Student: A tryptophan sits on one strand of the target, a SET domain-containing protein from Mesorhizobium. How does our 85-residue minibinder meet it?

Target: MVDKIFDRSNTIYVKNSPRKGRGVFANVPFKAGEVIERAPTWGFDDVTAKLLDRTGILEYYFVRCDLPSESPLVGYVVFGFISIVNHSSNPNAQTVWADGNSGAWATIVAIKDIQVDEEITHRYTNISAYPQNIKFVD

Starting binder: SLNFLFFELIKNEGLKELLREFEEEFREAGFEDTVAVFRRAMERFREIAEEEDPTDEDLQIVVQFLLMRAQAAAAGIDDEEEENQ

In silico complex, binder last:
């Protein structure tokens, strides 16, 4: 069956990667410096994390290394295609965080020119180690 | 996914009421405030879980619903970014 799922802007898509599970790919060219996606997030503390652990649903989440050690938040859910983007030691994109009144936002920005159908990758400096298959609830 | 199916599976009455209330809030909020609605729903969820100790199955169903609704609604936030560019 068709394995591509496009974002609402029709600029990126998800498809299965045999070695890494699903991955995110360009549907249009991006120049270095262009925003690929900006996604809202939800941060949770350790009490909520234990509760979520009982559900088994959140097997994968982001951890921010840019937070002060005093932050009560232990993990983040990113609502967007960013959550499916795979790691590379030589990435073509980077994910950056911004805090605002509505909580934290994660933005993925091209750091090299990216061609159509090229896989978008980032470095896992702000993400907890997680399995290759990140489930995106449809 | 159908709210009716989720309601049929949930045994805890507090969690049923939570789903009913927040399903309407997600619908009424549109896409611009969806994560804020999700945060309030999760705060209520935590209160009910602590007070009533629902089954793991009830917790799983509710969290799955809330995550699915937030993800679906958050897709509309990308349109706002494009309008601002």
């Amino acid at each position: 069956m068709v394995d591509k799922i496009f974002d609402r802007s029709n600029t990126i898509y998800v498809k299965n990667s045999p070695r890494k599970g699903r991955g995110v790919f360009a549907n249009v060219p991006f120049k270095a410096g262009e925003v690929i996606e900006r996604a809202p997030t939800w941060g949770f503390d350790d009490v909520t994390a234990k509760l979520l652990d009982r559900t088994g649903i959140l097997e994968y989440y982001f951890v921010r290394c840019d937070l002060p050690s005093e932050s009560p938040l232990v993990g983040y859910v990113v609502f967007g295609f960013i959550s499916i983007v795979n790691h590379s030691s030589n990435p073509n994109a980077q994910t950056v965080w911004a805090d605002g009144n509505s909580g934290a936002w994660a933005t993925i920005v091209a750091i090299k020119d990216i061609q159509v159908d090229e896989e978008i990758t980032h470095r896992y400096t702000n993400i907890s180690a997680y399995p290759q298959n990140i489930k995106f609830v449809d | 996914s159908l709210n009716f199916l989720f309601f049929e599976l949930i045994k805890n009455e507090g969690l049923k009421e939570l789903l009913r209330e927040f399903e309407e809030e997600f619908r009424e909020a549109g896409f611009e405030d969806t994560v804020a609605v999700f945060r309030r729903a999760m705060e209520r969820f935590r209160e009910i879980a602590e007070e009533e100790d629902p089954t793991d199955e009830d917790l799983q169903i509710v969290v799955q619903f809330l995550l699915m609704r937030a993800q679906a609604a958050a897709a509309g936030i990308d349109d706002e970014e494009e309008e601002n560019q």

Tutor: Binder F38, R39 and M42, on helix 3, lie against that residue, W42. Helix 4 covers target F79 and reaches target R54, T55 and I57. All structures and binding effects here are computed, not measured. Edited positions are always the binder's, and the residues they touch are the target's. Each trial is compared with the parent, the best design so far.

Student: The first trial has D to E at position 78 and E to K at position 82, both without steady target contact. Is this variant predicted to bind more strongly?

Tutor: No, it appears comparable. Neither replacement engages the target, which probably explains why even a charge reversal passes unnoticed. The parent stays.

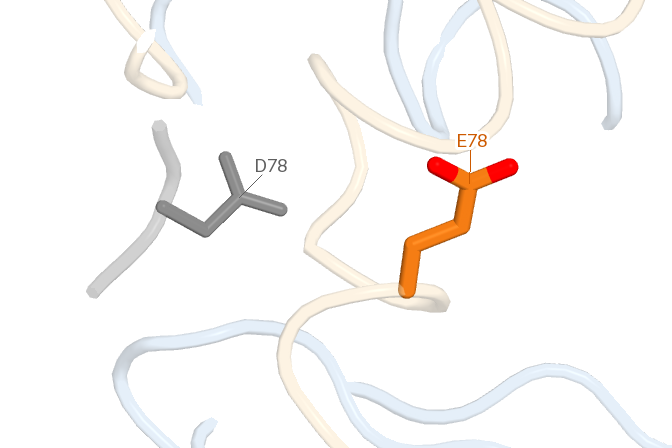
D to E at position 78, with no target residue near enough to draw; close-ups show old side chains gray, new ones orange and target residues blue. Here and below, any dashes link polar atoms that lie close in one sampled model; the description keeps to bonds found in a majority of the models.

Student: Next come Q to E at position 60, which touches T55, and E to R at position 81, which touches nothing. How would you characterise the impact on the bound state?

Tutor: It is predicted to be essentially unaltered. E60 touches T55 and I57, R81 finds no partner, and binder Q71 loses its hydrogen bond to the G80 backbone. Glutamate resembles glutamine in shape, so it plausibly fills the same space.

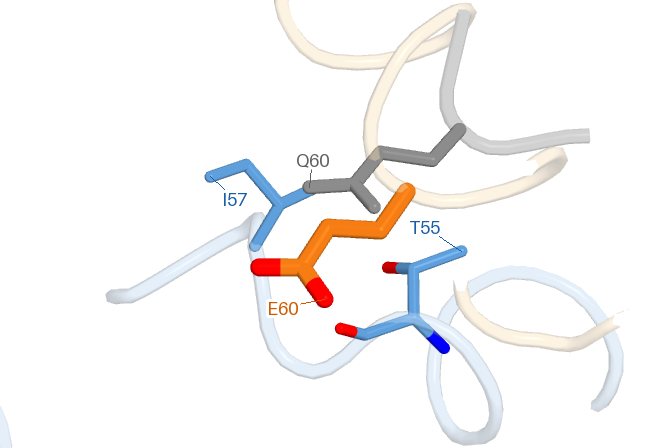
Q to E at position 60, with target T55 and I57.

Student: Take I to Q at position 77 and D to S at position 78, loop residues with no lasting contact. Is predicted binding gained or reduced?

Tutor: Neither; it's about the same. Both replacements also stay clear of the target, so this loop seems to contribute little here.

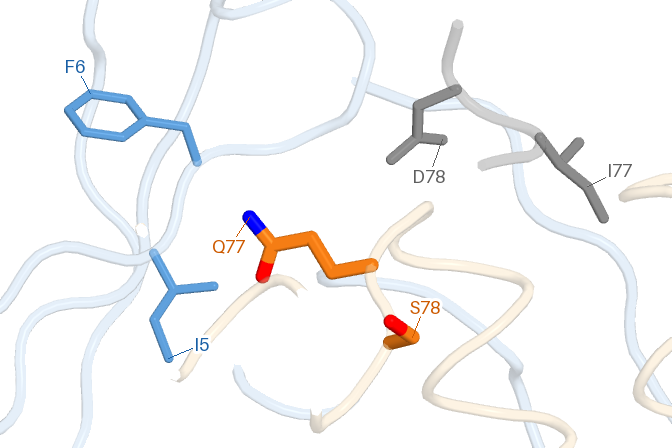
The edits at positions 77 and 78, with target I5 and F6.

Student: Now F to I at position 38, which rests on W42 and F79, and V to F at position 63, which touches L52, T55 and I57. True or false: the variant is predicted to bind less tightly than the parent.

Tutor: True, by a wide margin. I38 keeps F79 but loses W42. F63 adds L58, while binder R46 loses its salt bridge to D45. Losing an aromatic ring and wedging in a bulky one could both hurt; this trial cannot separate them.

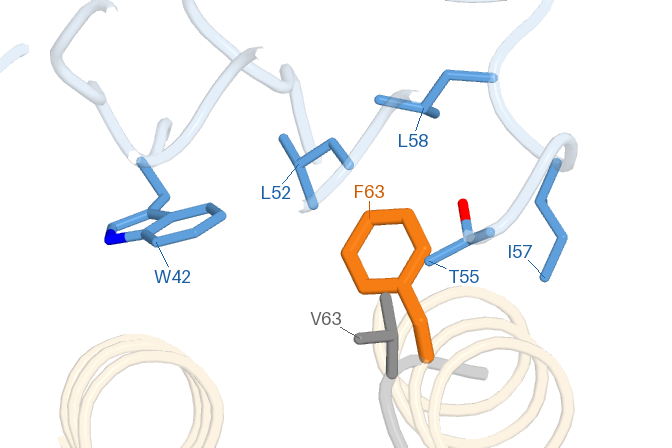
V to F at position 63, with target W42, L52, T55, I57 and L58.

Student: Consider F to M at position 38, A to G at position 70 and A to I at position 74. The alanines touch F79 and P40, respectively. Is stronger binding predicted?

Tutor: No, it appears far weaker. M38 also loses W42, G70 loses F79, and I74 moves onto F79. Methionine may be a poor substitute for a flat ring, though glycine could also loosen the helix.

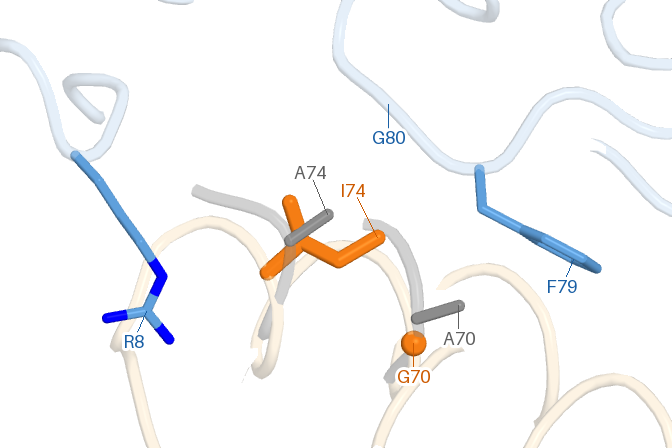
The edits at positions 74 and 70, with target R8, F79 and G80.

Student: What happens to the bound state with M to I at position 42, against W42, and A to R at position 49, against L51?

Tutor: It is predicted to be greatly destabilised. The variant cannot be placed reliably, so its contacts are unknown. A branched side chain may fit poorly beside the tryptophan, or a long, charged one beside the leucine.

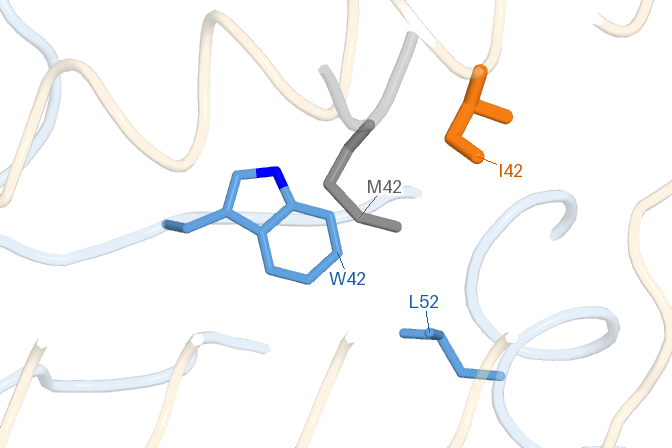
M to I at position 42, overlaid on the parent's pose, with target W42 and L52.

Student: Try T to A at position 34, Q to T at position 60 and A to M at position 75. T34 has no partner, Q60 touches T55, and A75 grazes R8. Is predicted binding gained or reduced?

Tutor: Gained, and this becomes the parent. M75 reaches G80, F81 and I84, T60 keeps T55, and A34 stays free. Binder Q71 adds a hydrogen bond to the V78 backbone. Methionine covering a hydrophobic patch is the likeliest explanation, though no edit is isolated.

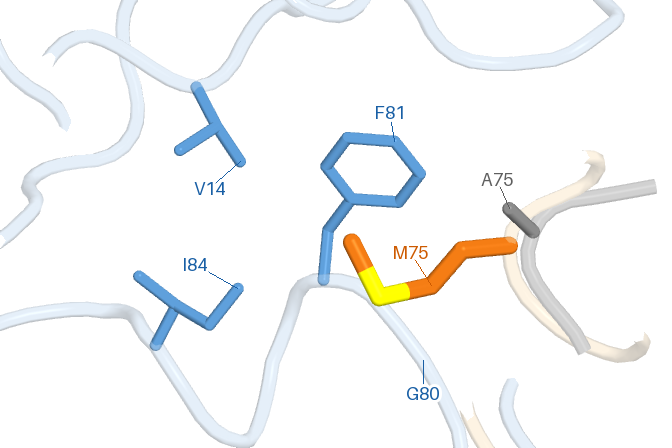
A to M at position 75, with target V14, G80, F81 and I84.

Student: Next are Q to T at position 64, which touches I57, and E to L at position 82, which is unengaged. True or false: predicted binding is weaker than the parent's.

Tutor: False; it is roughly equal. The shorter T64 only brushes I57, and L82 finds nothing, suggesting that this I57 contact is dispensable. The parent stays.

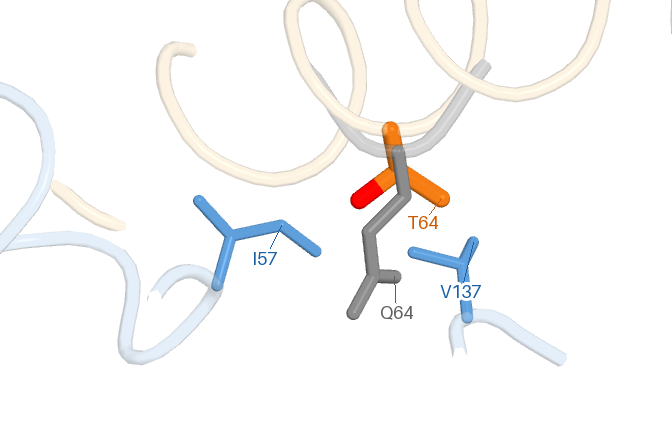
Q to T at position 64, with target I57 and V137.

Student: Take F to E at position 38, D to N at position 56 and Q to A at position 85. F38 lies on W42 and F79, D56 forms a salt bridge with R54, and Q85 is free. Is stronger binding predicted?

Tutor: No, it appears much weaker. E38 loses both aromatic partners, N56 trades the salt bridge for a hydrogen bond, and A85 stays free. A carboxylate probably suits those rings badly, and the lost charge pairing may add to the cost.

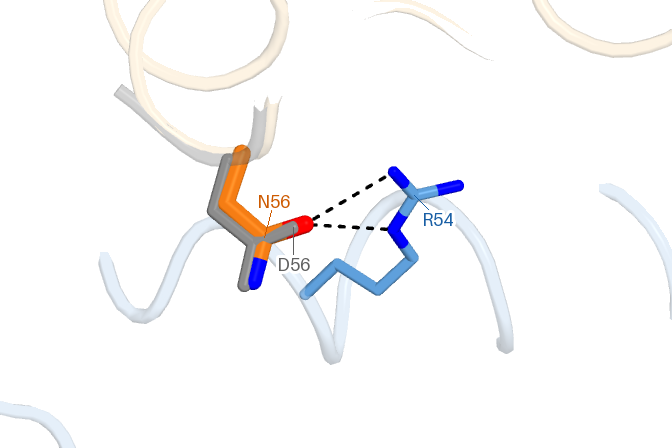
D to N at position 56, with target R54.

Student: Now F to P at position 31, A to V at position 74 and E to A at position 83. F31 touches R8; A74 touches F79 and bonds to R8 through its backbone; E83 touches nothing. How does the bound state respond?

Tutor: It is modelled as essentially unaltered, so none is kept. P31 still meets R8, V74 contacts P40 and F79, and A83 stays free. The edits may each be neutral, or may offset one another.

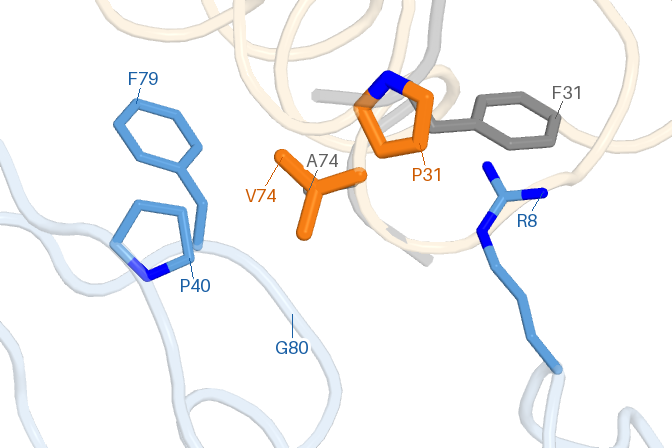
The edits at positions 74 and 31, with target R8, P40, F79 and G80.

Student: What about A to I at position 73, whose backbone bonds to R8, with A to V at position 74 again? Is predicted binding gained or reduced?

Tutor: Gained, giving a new parent. I73 keeps the backbone bond, V74 covers P40 and F79, and binder F31 now meets P40 and W105. The larger hydrophobic side chains may settle this end of the interface. Valine brought no gain in the previous trial, so it may need I73, F31 or both.

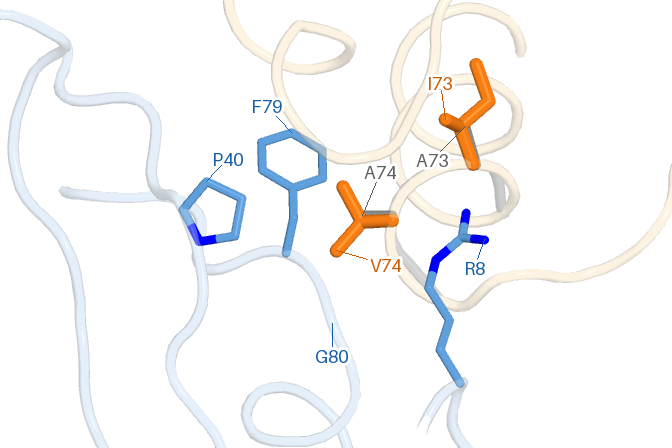
The edits at positions 74 and 73, with target R8, P40, F79 and G80.

Student: Consider L to I at position 59, against R54, and E to L at position 82, still unengaged. True or false: this is predicted to bind less tightly than the parent.

Tutor: False; binding is about equal. I59 shifts to T55, perhaps exchanging one modest contact for another, and L82 again has no partner.

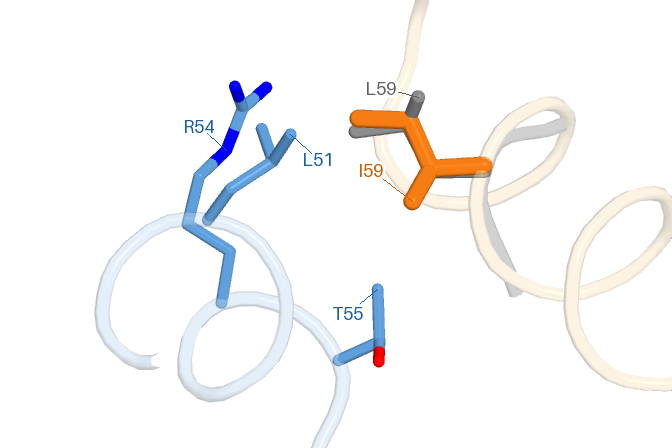
L to I at position 59, with target L51, R54 and T55.

Student: Next come M to Y at position 75, which covers G80, F81 and I84, and G to Q at position 76, which grazes R8. Is stronger binding predicted?

Tutor: No, it appears weaker. Y75 hydrogen-bonds to the G80 backbone and keeps F81 but loses I84, while Q76 leans on R8. Binder Q71 loses its bonds to G80 and S83. The rigid ring may fit less well than methionine, though replacing glycine could also strain the loop.

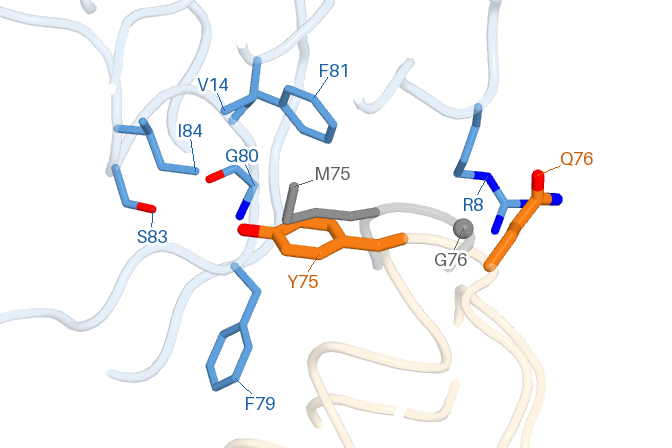
The edits at positions 75 and 76, with target R8, V14, F79, G80, F81, S83 and I84.

Student: Take E to G at position 32, P to L at position 54 and T to S at position 55. E32 is free, P54's backbone bonds to target R54, and binder T55 skims that arginine. What is the impact on the bound state?

Tutor: It is predicted to be about unaltered. G32 stays free and S55 still skims R54. L54 retains the bond, presumably because it belongs to the backbone, although binder D53 loses its salt bridge to R54.

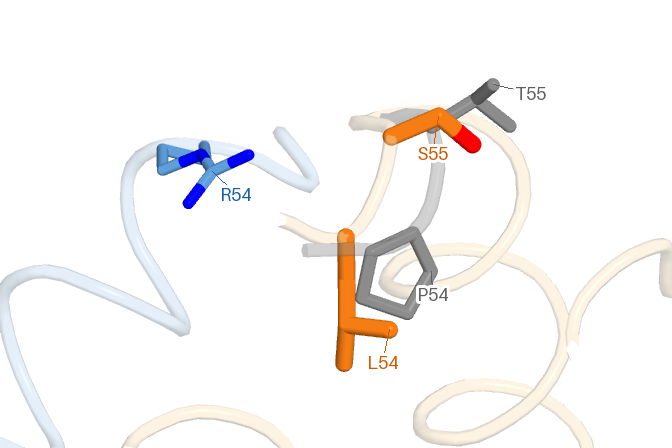
The edits at positions 54 and 55, with target R54.

Student: Suppose P to L at position 54 comes instead with I to V at position 10, away from the interface. Is predicted binding gained or reduced?

Tutor: Neither. V10 makes no contact, the backbone bond survives, and binder D53's salt bridge goes again, suggesting that it is not essential.

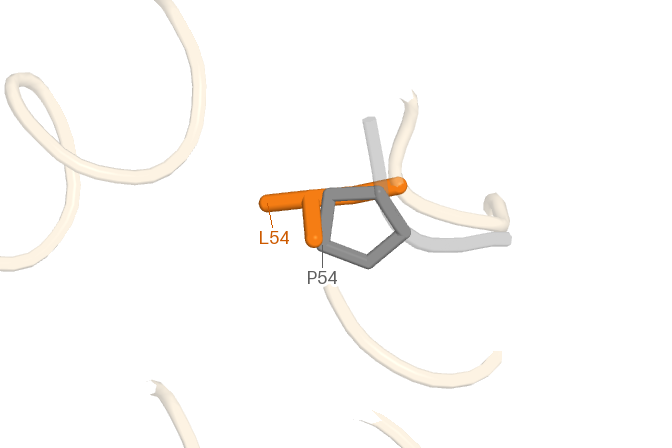
P to L at position 54, with no target residue near enough to draw.

Student: Now E to G at position 32, E to D at position 43 and I to V at position 77. Only I77 has a partner, I5. True or false: predicted binding falls below the parent's.

Tutor: False; it is roughly level. G32 and D43 stay free, and V77 just brushes I5, so that peripheral contact probably matters little.

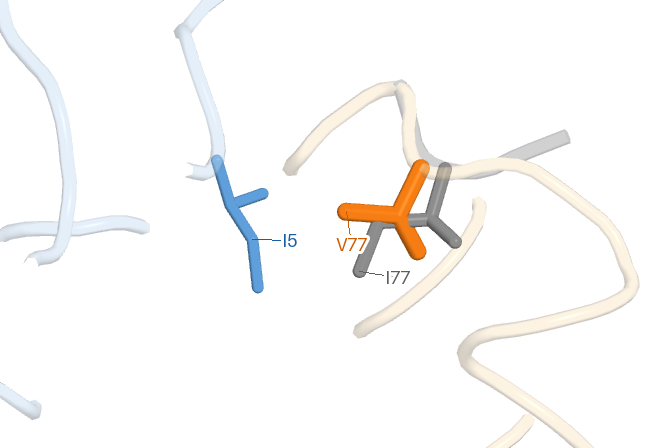
I to V at position 77, with target I5.

Student: Try E to F at position 8, R to E at position 20 and T to E at position 60. Only T60 touches the target, at T55. Is stronger binding predicted?

Tutor: No, it appears comparable. F8 and E20 make no contact, and E60 keeps T55. Position 60 seems to accept several polar side chains.

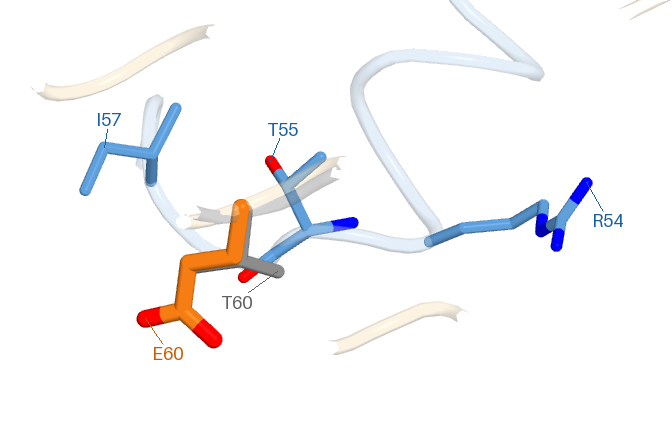
T to E at position 60, with target R54, T55 and I57.

Student: Consider A to P at position 49, D to P at position 56 and I to V at position 73. A49 touches L51, D56 pairs with R54, and I73's backbone bonds to R8. How does the bound state fare?

Tutor: It is predicted to be destabilised. V73 keeps its bond, but both prolines lose contact, and binder D53 and P54 also release R54. Proline lacks a backbone hydrogen-bond donor and may distort these helices, though the edits are not separated.

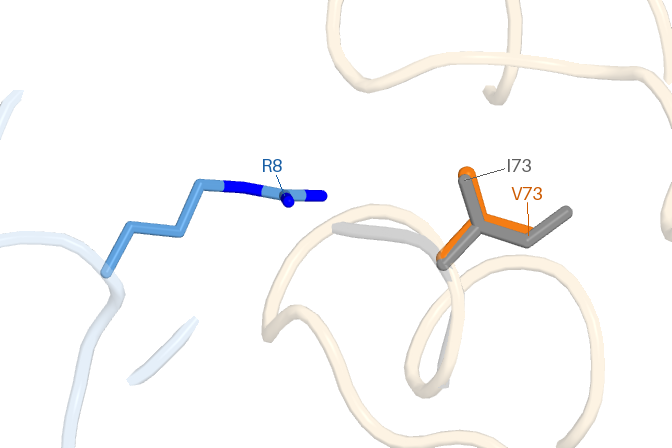
I to V at position 73, with target R8.

Student: Which design is best overall?

Tutor: The parent carrying A34, T60, I73, V74 and M75. Its modelled interface is confident, and it is predicted to bind better than the start.

Final binder: SLNFLFFELIKNEGLKELLREFEEEFREAGFEDAVAVFRRAMERFREIAEEEDPTDEDLTIVVQFLLMRAQAIVMGIDDEEEENQ

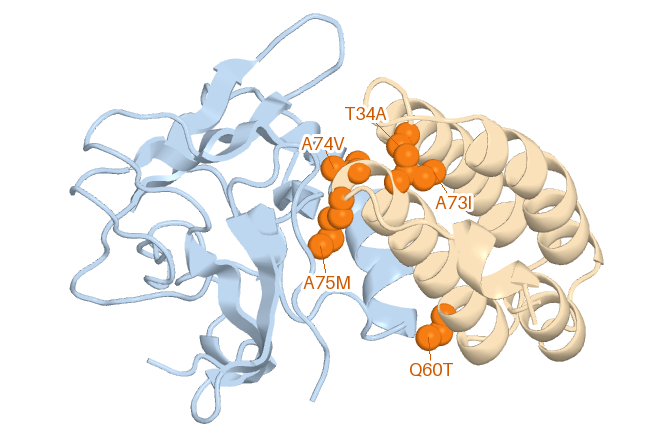
The final complex, with the target pale blue, the binder pale orange and changed side chains as orange spheres.

Student: What does this target want from a binder?

Tutor: The predictions favor a hydrophobic core over target W42 and F79, with aromatic F38 and flexible M42 supported by binder V35, L67 and A70. They favor flexible, nonpolar M75 against target F81 and I84, and I73 with V74 where F31 remains to meet P40 and W105. Along the target's helix, they favor small A49, compact V63 and acidic D56 facing R54, while the best designs retain R46 paired with target D45.

They disfavor replacing F38, adding bulk at positions 49, 63 or 75, and putting proline or glycine in the contacting helices, though all these lessons come from combined edits. Changes far from the target bring little predicted benefit.